The target is a toxin from Sphingomonadales.

Target sequence: MRDIRLTRAAERDIGDIERFSAAEFGSAATFEYLTGLHEAMAHLRNFPGLGVPRDDLKPDVRSLRYASHRIYYRPMPRGILIQRILHYARQVRREMLDDR

Starting nanobody, numbered sequentially along the chain: QVQLVESGGGLVQAGGSLRLSCTASGYTGDFPAMAWYRQAPGKERELVAAINLLGSTKYADSVKGRFTISRDNTKNTVSLQMDSLKPEDTAVYYCNARLRDIFGRKKLSFWGQGTQVTVSS

The predicted pose of the binder on its target:
Amino acid sequence: MRDIRLTRAAERDIGDIERFSAAEFGSAATFEYLTGLHEAMAHLRNFPGLGVPRDDLKPDVRSLRYASHRIYYRPMPRGILIQRILHYARQVRREMLDDR
Amino acid sequence: QVQLVESGGGLVQAGGSLRLSCTASGYTGDFPAMAWYRQAPGKERELVAAINLLGSTKYADSVKGRFTISRDNTKNTVSLQMDSLKPEDTAVYYCNARLRDIFGRKKLSFWGQGTQVTVSS
């Protein structure tokens, strides 16, 4: 089975999304948003080429829009590495895309 | 074959507590969401609590503050701690697990056989 791995930064990004969404939209909406986010990550695991190449940031990095966010990830031999999950309006710099 | 097995139901006095447990087997991937539903005689099945793989939860208004859902992702086990039980909590409780197919198109839903919870006055 192919794996979904999250960097520490991506884990923090998810926590930030949960806290913001719960405050703004309530727990029911937040539950559905995060369930869909995980489903999108699982879809990328199964089809790593779905995202748009972001060679402008780093080699092998791709991004996929999910609702109000973009998922930044790299395909891996046995799955994918989710590097960041950032609001679509945020400017992204290469320093933000860490493999740890 | 995906199989959901519930345990922990029974008879309890009002004000008491029960802990339900459900383990999913026969599937090697992750379930994005797992949930507990309940159905009282003559009523429609209703959501009680849900938890996703990322740890977000939701609860029916009638159980907020009394019930706590939790999940052990390493064992594909979901639990429901039910405190301060009321007679109106009497129902068959069903474990539910959801996933999408590998293409992300079809939602798949799996159900346990249910466990009876009876809260007496």
């Amino acid at each position: 089975m192919r794996d979904i791995r999250l960097t520490r930064a991506a884990e923090r990004d998810i926590g930030d999304i949960e806290r913001f969404s719960a405050a703004e939209f309530g727990s029911a909406a937040t539950f559905e948003y995060l369930t869909g986010l995980h489903e999108a990550m699982a879809h990328l695991r199964n089809f790593p080429g779905l995202g748009v190449p972001r060679d402008d940031l780093k080699p092998d990095v791709r991004s996929l829009r999910y609702a109000s966010h973009r998922i930044y990830y790299r395909p891996m031999p046995r799955g994918i590495l989710i590097q960041r999950i950032l609001h679509y309006a945020r400017q992204v710099r290469r320093e933000m895309l860490d493999d740890r | 074959q995906v199989q959901l097995v519930e345990s922990g139901g029974g008879l309890v006095q009002a004000g008491g507590s029960l802990r339900l447990s459900c383990t999913a087997s026969g599937y090697t991937g992750d379930f994005p969401a797992m949930a507990w539903y309940r159905q009282a005689p003559g009523k429609e099945r209703e959501l009680v609590a849900a938890i996703n793989l990322l740890g977000s939860t939701k609860y029916a208004d009638s159980v907020k503050g009394r019930f706590t859902i939790s999940r052990d992702n390493t064992k594909n086990t979901v639990s429901l701690q039910m405190d301060s039980l009321k007679p109106e909590d009497t129902a068959v409780y069903y474990c539910n697990a959801r996933l999408r197919d590998i293409f992300g198109r079809k939602k798949l839903s799996f159900w346990g056989q249910g466990t009876q919870v009876t809260v007496s006055s």

All structures and binding outcomes here are computed predictions, and none comes from an assay.

## Threonine at 56

How does S56->T stack up against the reference, the starting nanobody, on predicted binding? Behind it, so the reference stays. S56, in the binder's CDR2, rests against target F31, whereas the threonine design has no reliable pose. Threonine adds only a methyl group, and the contacts do not explain the setback.

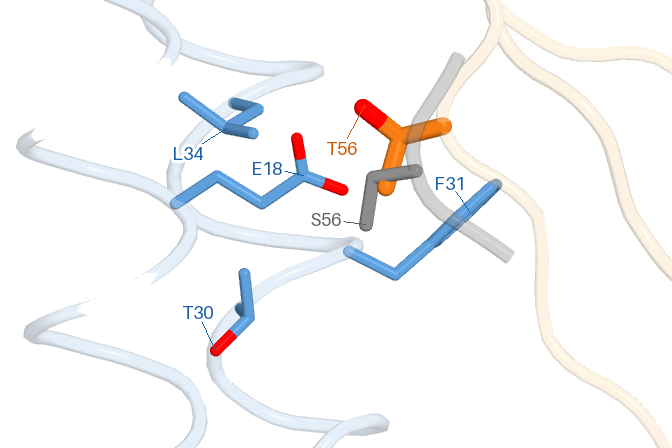
S56->T near target E18, T30, F31 and L34, with the old side chain gray, the new one orange and target residues blue. Each close-up shows one of several predicted models, with close polar atoms joined by dashes; some don't hold up in repeat predictions, and the text doesn't count them.

## Phenylalanine at 56

Is predicted binding enhanced by S56->F? No, it is essentially unaltered, and the swap is dropped. The ring reaches beyond target F31 to E18, S27, T30 and L34. However, binder N52 loses its hydrogen bond to the target's F31 backbone, and binder L54 leaves target L37. The gains and losses may cancel.

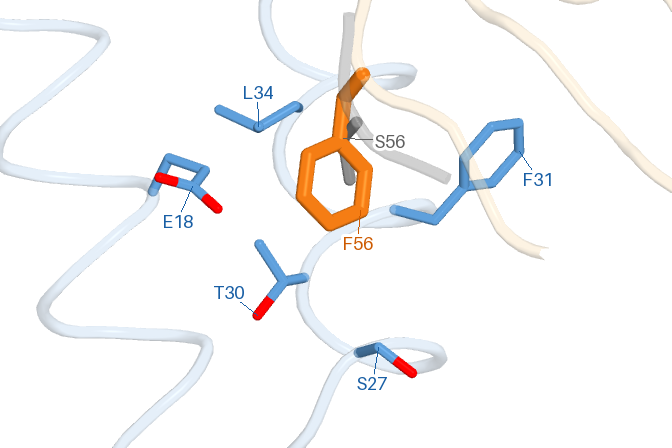
S56->F with target E18, S27, T30, F31 and L34.

## Methionine at 52

Is N52->M worth synthesizing for tighter binding? No, it is predicted to bind far worse. In CDR2, N52 lies against target F31 and T35, hydrogen bonding to the backbone of the first and the side chain of the second. Methionine is longer and cannot donate such bonds, which may be why no dependable pose emerges.

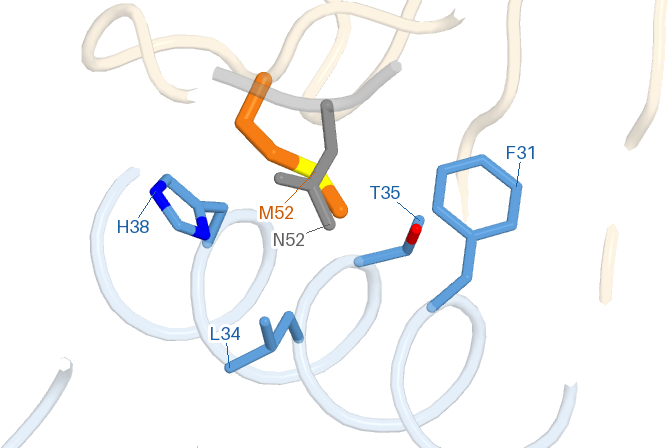
N52->M with target F31, L34, T35 and H38.

## Positions 102 and 108

What is the binding consequence of I102->F/L108->Y? Predicted binding is enhanced, and this design becomes the reference. Both swaps are in CDR3. Like isoleucine, F102 touches target N46 and F47 and hydrogen bonds to N46 through its own backbone. Position 108 makes no lasting contact before or after. An aromatic ring may suit target F47, but neither swap can be credited separately.

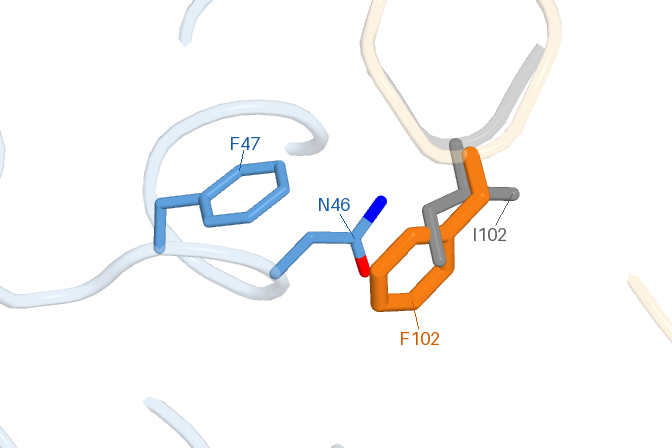
I102->F with target N46 and F47.

## Positions 50, 52 and 58

How does A50->F/N52->Q/K58->P fare against the reference? It is predicted to fare far worse, with no trustworthy pose. All three original CDR2 residues touch target F31, and K58 also contacts target A28 and forms a salt bridge with E32. Crowding at 50, a longer amide at 52 or a constrained backbone at 58 could each be responsible.

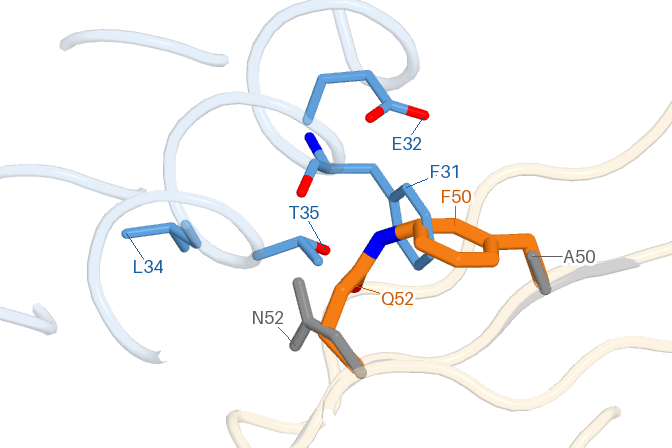
N52->Q and A50->F, laid onto the earlier pose, with target F31, E32, L34 and T35.

## Proline at 98

How should R98->P be ranked on predicted binding? Far below the reference. R98, in CDR3, forms a salt bridge with target E32, and the proline design cannot be placed with confidence. Proline removes the charge and may also distort the base of the loop.

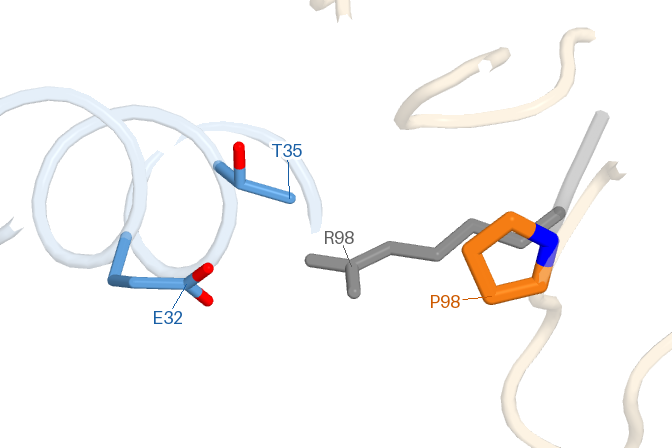
R98->P with target E32 and T35.

## Phenylalanine at 54

How does L54->F stack up on predicted binding? Ahead of the reference, which it replaces. L54, in CDR2, sits against target I14, L34, L37 and H38. Phenylalanine keeps all four and adds M1 and M41, suggesting that the larger ring fills this mostly hydrophobic patch better. Binder P32 also gains contact with target H38, and binder R98 a salt bridge with target E39.

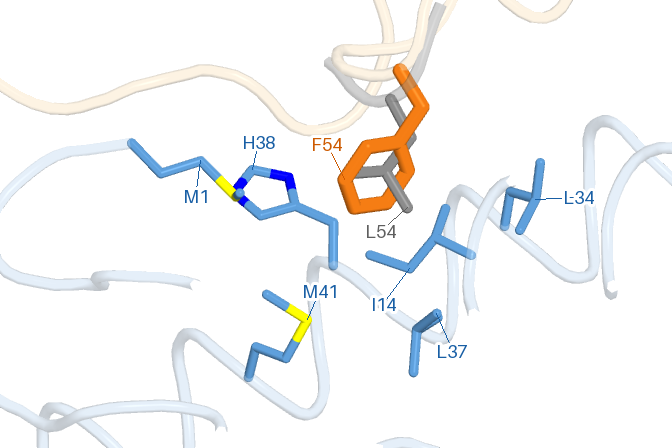
L54->F with target M1, I14, L34, L37, H38 and M41.

## Positions 33 and 58

Is predicted binding enhanced by A33->S/K58->L? No, it is diminished. In CDR1, A33 only grazes target F31 and T35, while serine settles against F31. L58 keeps target A28 and F31 and adds S27, but cannot pair with E32 as lysine does. Binder R98 also loses its bridge to target E39. The lost polar contacts may matter, though the two swaps are not separated.

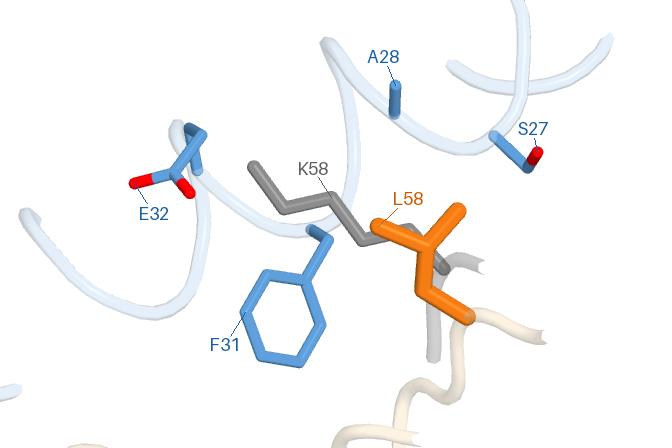
K58->L with target S27, A28, F31 and E32.

## Asparagine at 58

Is K58->N worth synthesizing? Probably not, as predicted binding looks unchanged, and the reference stays. Asparagine still touches target A28 and F31 but gives up the salt bridge to E32. Binder P32 leaves target H38, and binder R98 leaves target E39. A positive charge at 58 thus seems dispensable, and its loss is unlikely to explain the previous result on its own.

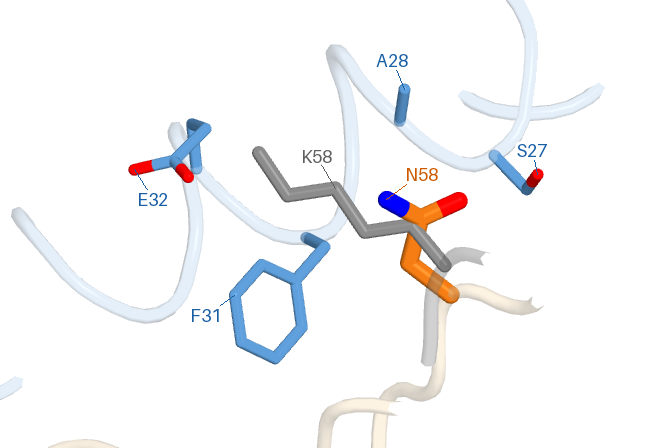
K58->N with target S27, A28, F31 and E32.

## Positions 29, 56 and 58

What does G29->Y/S56->T/K58->N do to binding? It enhances predicted binding, giving a new reference. In CDR1, G29 has no stable contact, but tyrosine lies against target M1 and R45 and hydrogen bonds to the backbone of R2. Where S56 now only brushes the target, T56 hydrogen bonds to E18 and nestles against T30, F31 and L34. N58 trades the bridge to target E32 for a hydrogen bond to S27, and binder R98 loses its bridge to target E39.

Tried singly on earlier references, T56 is worse and N58 neutral. Y29 is therefore a plausible contributor, but the swaps may depend on one another or on F54.

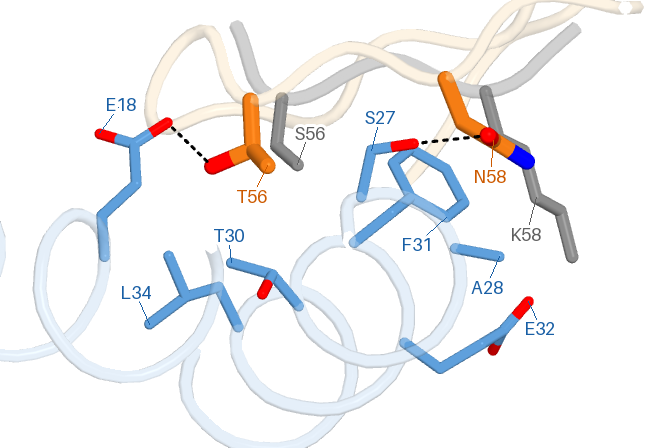
S56->T and K58->N with target E18, S27, A28, T30, F31, E32 and L34.

## Positions 32, 52 and 102

How does P32->K/N52->K/F102->S fare? Far worse in the prediction, which finds no credible pose. The swaps remove a CDR1 proline touching target H38 and E39, the amide bonded to target T35, and the ring against target N46 and F47. Replacing N52 is a suspect, given the earlier results there, but is not isolated here.

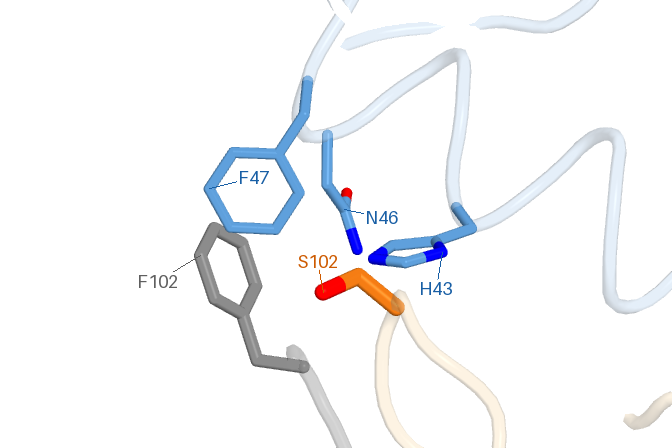
F102->S, laid onto the earlier pose, with target H43, N46 and F47.

## Serine at 104

Where does G104->S rank on predicted binding? Below the reference. This CDR3 glycine skims target H43, while serine makes no lasting contact. Binder F102 moves from target N46 toward H43, and the backbone hydrogen bonds from binder F102 and F103 to those residues disappear. Glycine probably permits a loop shape that a side chain disfavors.

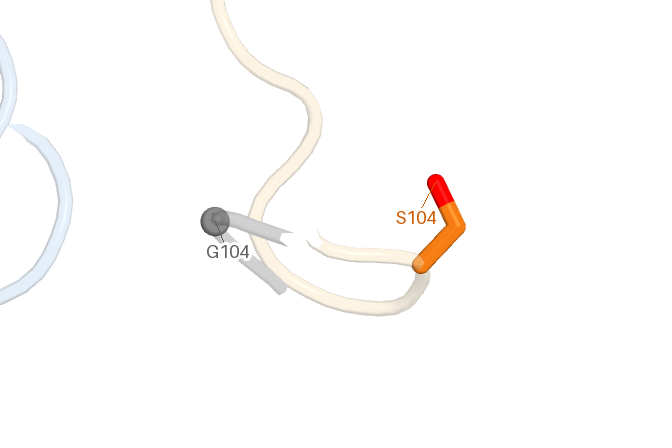
G104->S, with the old binder laid onto the new pose and no target residue close enough to draw.

## Positions 58, 98 and 109

How does N58->L/R98->N/S109->N stack up? Behind the reference on predicted binding. L58 still touches target S27, A28 and F31 but cannot hydrogen bond to S27. N98 loses the salt bridge to target E32, and position 109 in CDR3 has no steady contact either way. Either lost polar link could account for the drop.

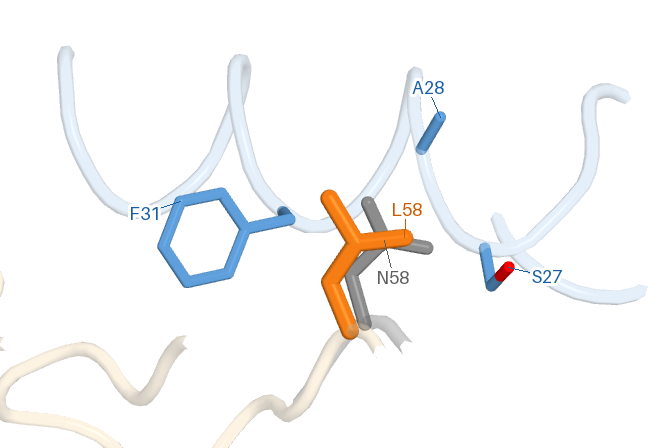
N58->L with target S27, A28 and F31.

## Positions 30, 103 and 106

Is predicted binding enhanced by D30->E/F103->G/K106->R? No, it is essentially unaltered, and none is kept. E30 in CDR1 just reaches target H38, while position 106 in CDR3 stays out of contact. G103 gives up the ring against target F47 but keeps its backbone hydrogen bond to target H43, hinting that the main chain matters more here.

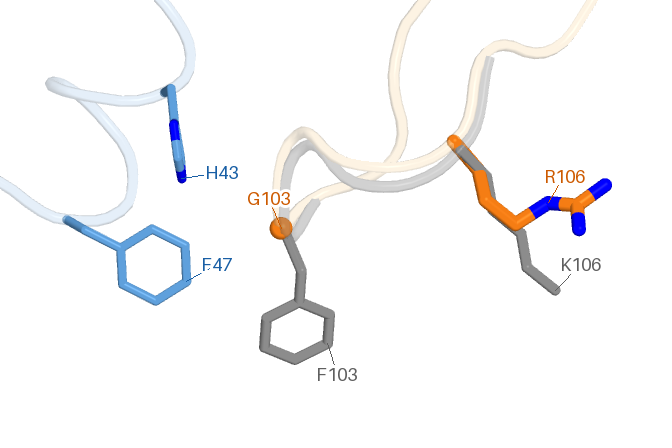
F103->G and K106->R with target H43 and F47.

## Alanine at 104

Is G104->A worth synthesizing? No, it is predicted to bind worse. Alanine loses glycine's light touch on target H43. Binder F102 again shifts toward H43 and loses its packing and hydrogen bond with target N46, while binder P32 leaves target H38. Even a methyl group appears enough to disturb this loop.

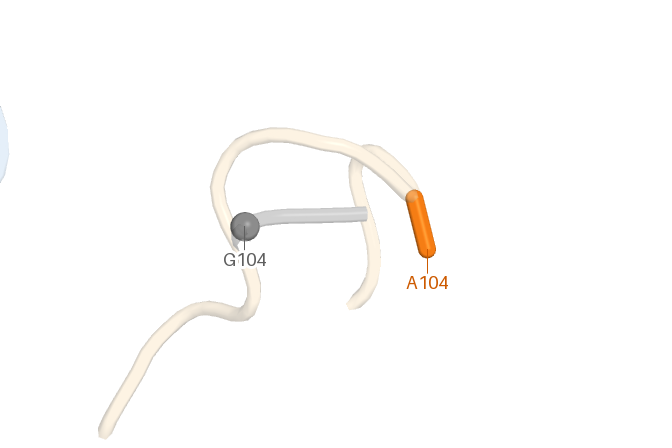
G104->A, with the old binder laid onto the new pose and no target residue close enough to draw.

## Valine at 53

What is the binding consequence of L53->V? Enhanced predicted binding, so this design becomes the reference. Both leucine and valine at this CDR2 position rest on target H38, and the only other change is that binder P32 leaves H38. The smaller side chain may fit more comfortably, but the contacts do not explain the gain.

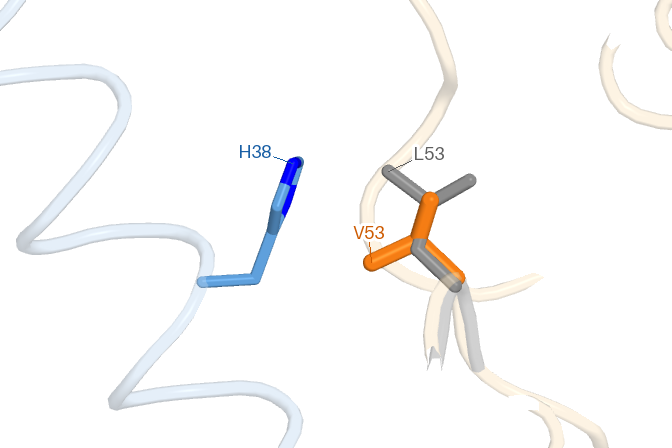
L53->V with target H38.

## Asparagine at 102

How does F102->N fare against the reference? About equally in the prediction, so phenylalanine stays. Asparagine hydrogen bonds to target N46, in place of the earlier backbone bond and packing against N46 and F47. Binder P32 regains target H38. A polar contact can apparently substitute for the ring.

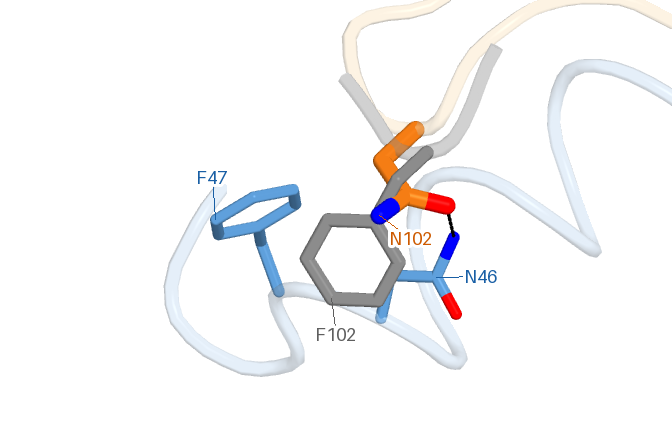
F102->N with target N46 and F47.

## Positions 29, 51 and 103

How should Y29->D/I51->Y/F103->V be ranked on predicted binding? Far below the reference. D29 loses all of tyrosine's contacts with target M1, R2 and R45. Position 51 in CDR2 barely reaches target F31 either way, and V103 keeps the backbone bond to target H43 but loses F47. Binder N52, T56 and N58 also loosen their hold on target T35, L34 and S27, respectively. Losing Y29 may be costly, though a bulky Y51 could also be unsettling CDR2.

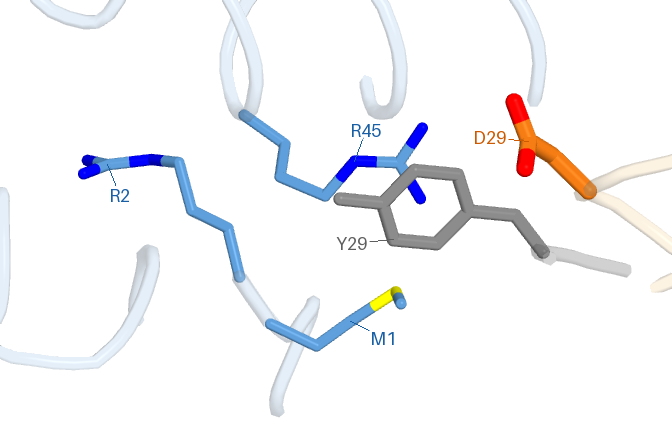
Y29->D with target M1, R2 and R45.

## Histidine at 58

How does N58->H stack up? Roughly level on predicted binding, so asparagine stays. Histidine preserves the hydrogen bond to target S27 and the packing against S27, A28 and F31. It adds a hydrogen bond to the target's A28 backbone, with no evident benefit.

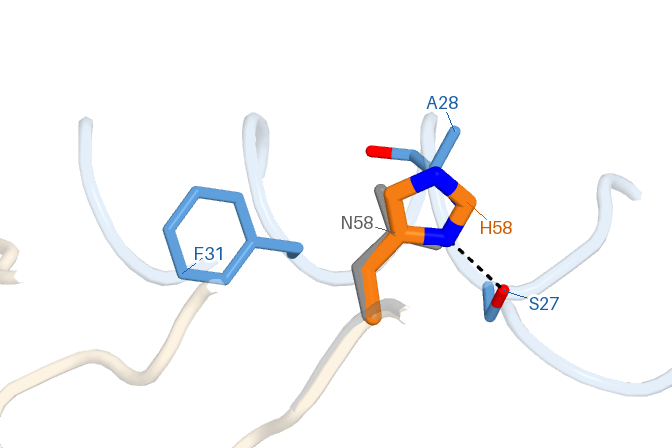
N58->H with target S27, A28 and F31.

## Taking the designs together

Which design is best overall? The one carrying G29->Y/L53->V/L54->F/S56->T/K58->N/I102->F/L108->Y. It has a confidently modelled interface and is predicted to bind far better than the start.

Final sequence: QVQLVESGGGLVQAGGSLRLSCTASGYTYDFPAMAWYRQAPGKERELVAAINVFGTTNYADSVKGRFTISRDNTKNTVSLQMDSLKPEDTAVYYCNARLRDFFGRKKYSFWGQGTQVTVSS

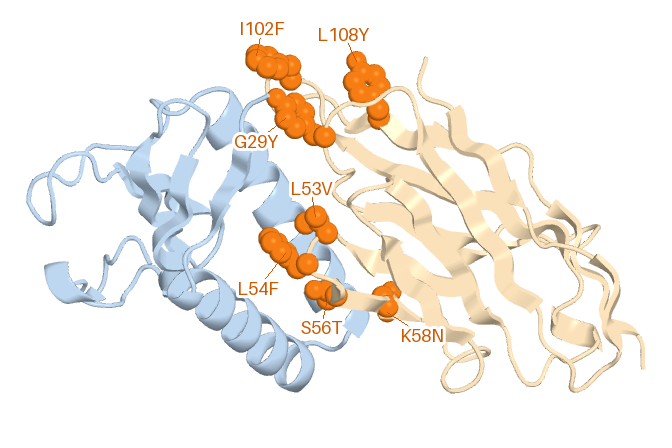
The final complex, with the target pale blue, the binder pale orange and side chains that differ from the start as orange spheres.

What does this target want from a binder? The predictions favor a CDR2 fitted closely to the target helix running from S27 to H38. That means asparagine at binder position 52 to bond with target T35, compact valine at 53, and phenylalanine at 54 for the patch around target I14, L34, L37 and M41. Polar asparagine or histidine suits 58. T56, bonded to target E18, is favored only in combination, alongside a Y29 that reaches the target's N-terminus and R45.

In CDR3, the predictions favor keeping R98 and R100 opposite target E32 and E39, although R100 is never varied. They also favor glycine at 104, which seems to let the loop's backbone bond to target H43 and N46, while the side chains at 102 and 103 appear more forgiving. The changes to avoid are replacing N52, putting proline at 98 and adding a side chain at 104. Leucine at 58 and aspartate at 29 are also suspect, though each is tried only with other swaps.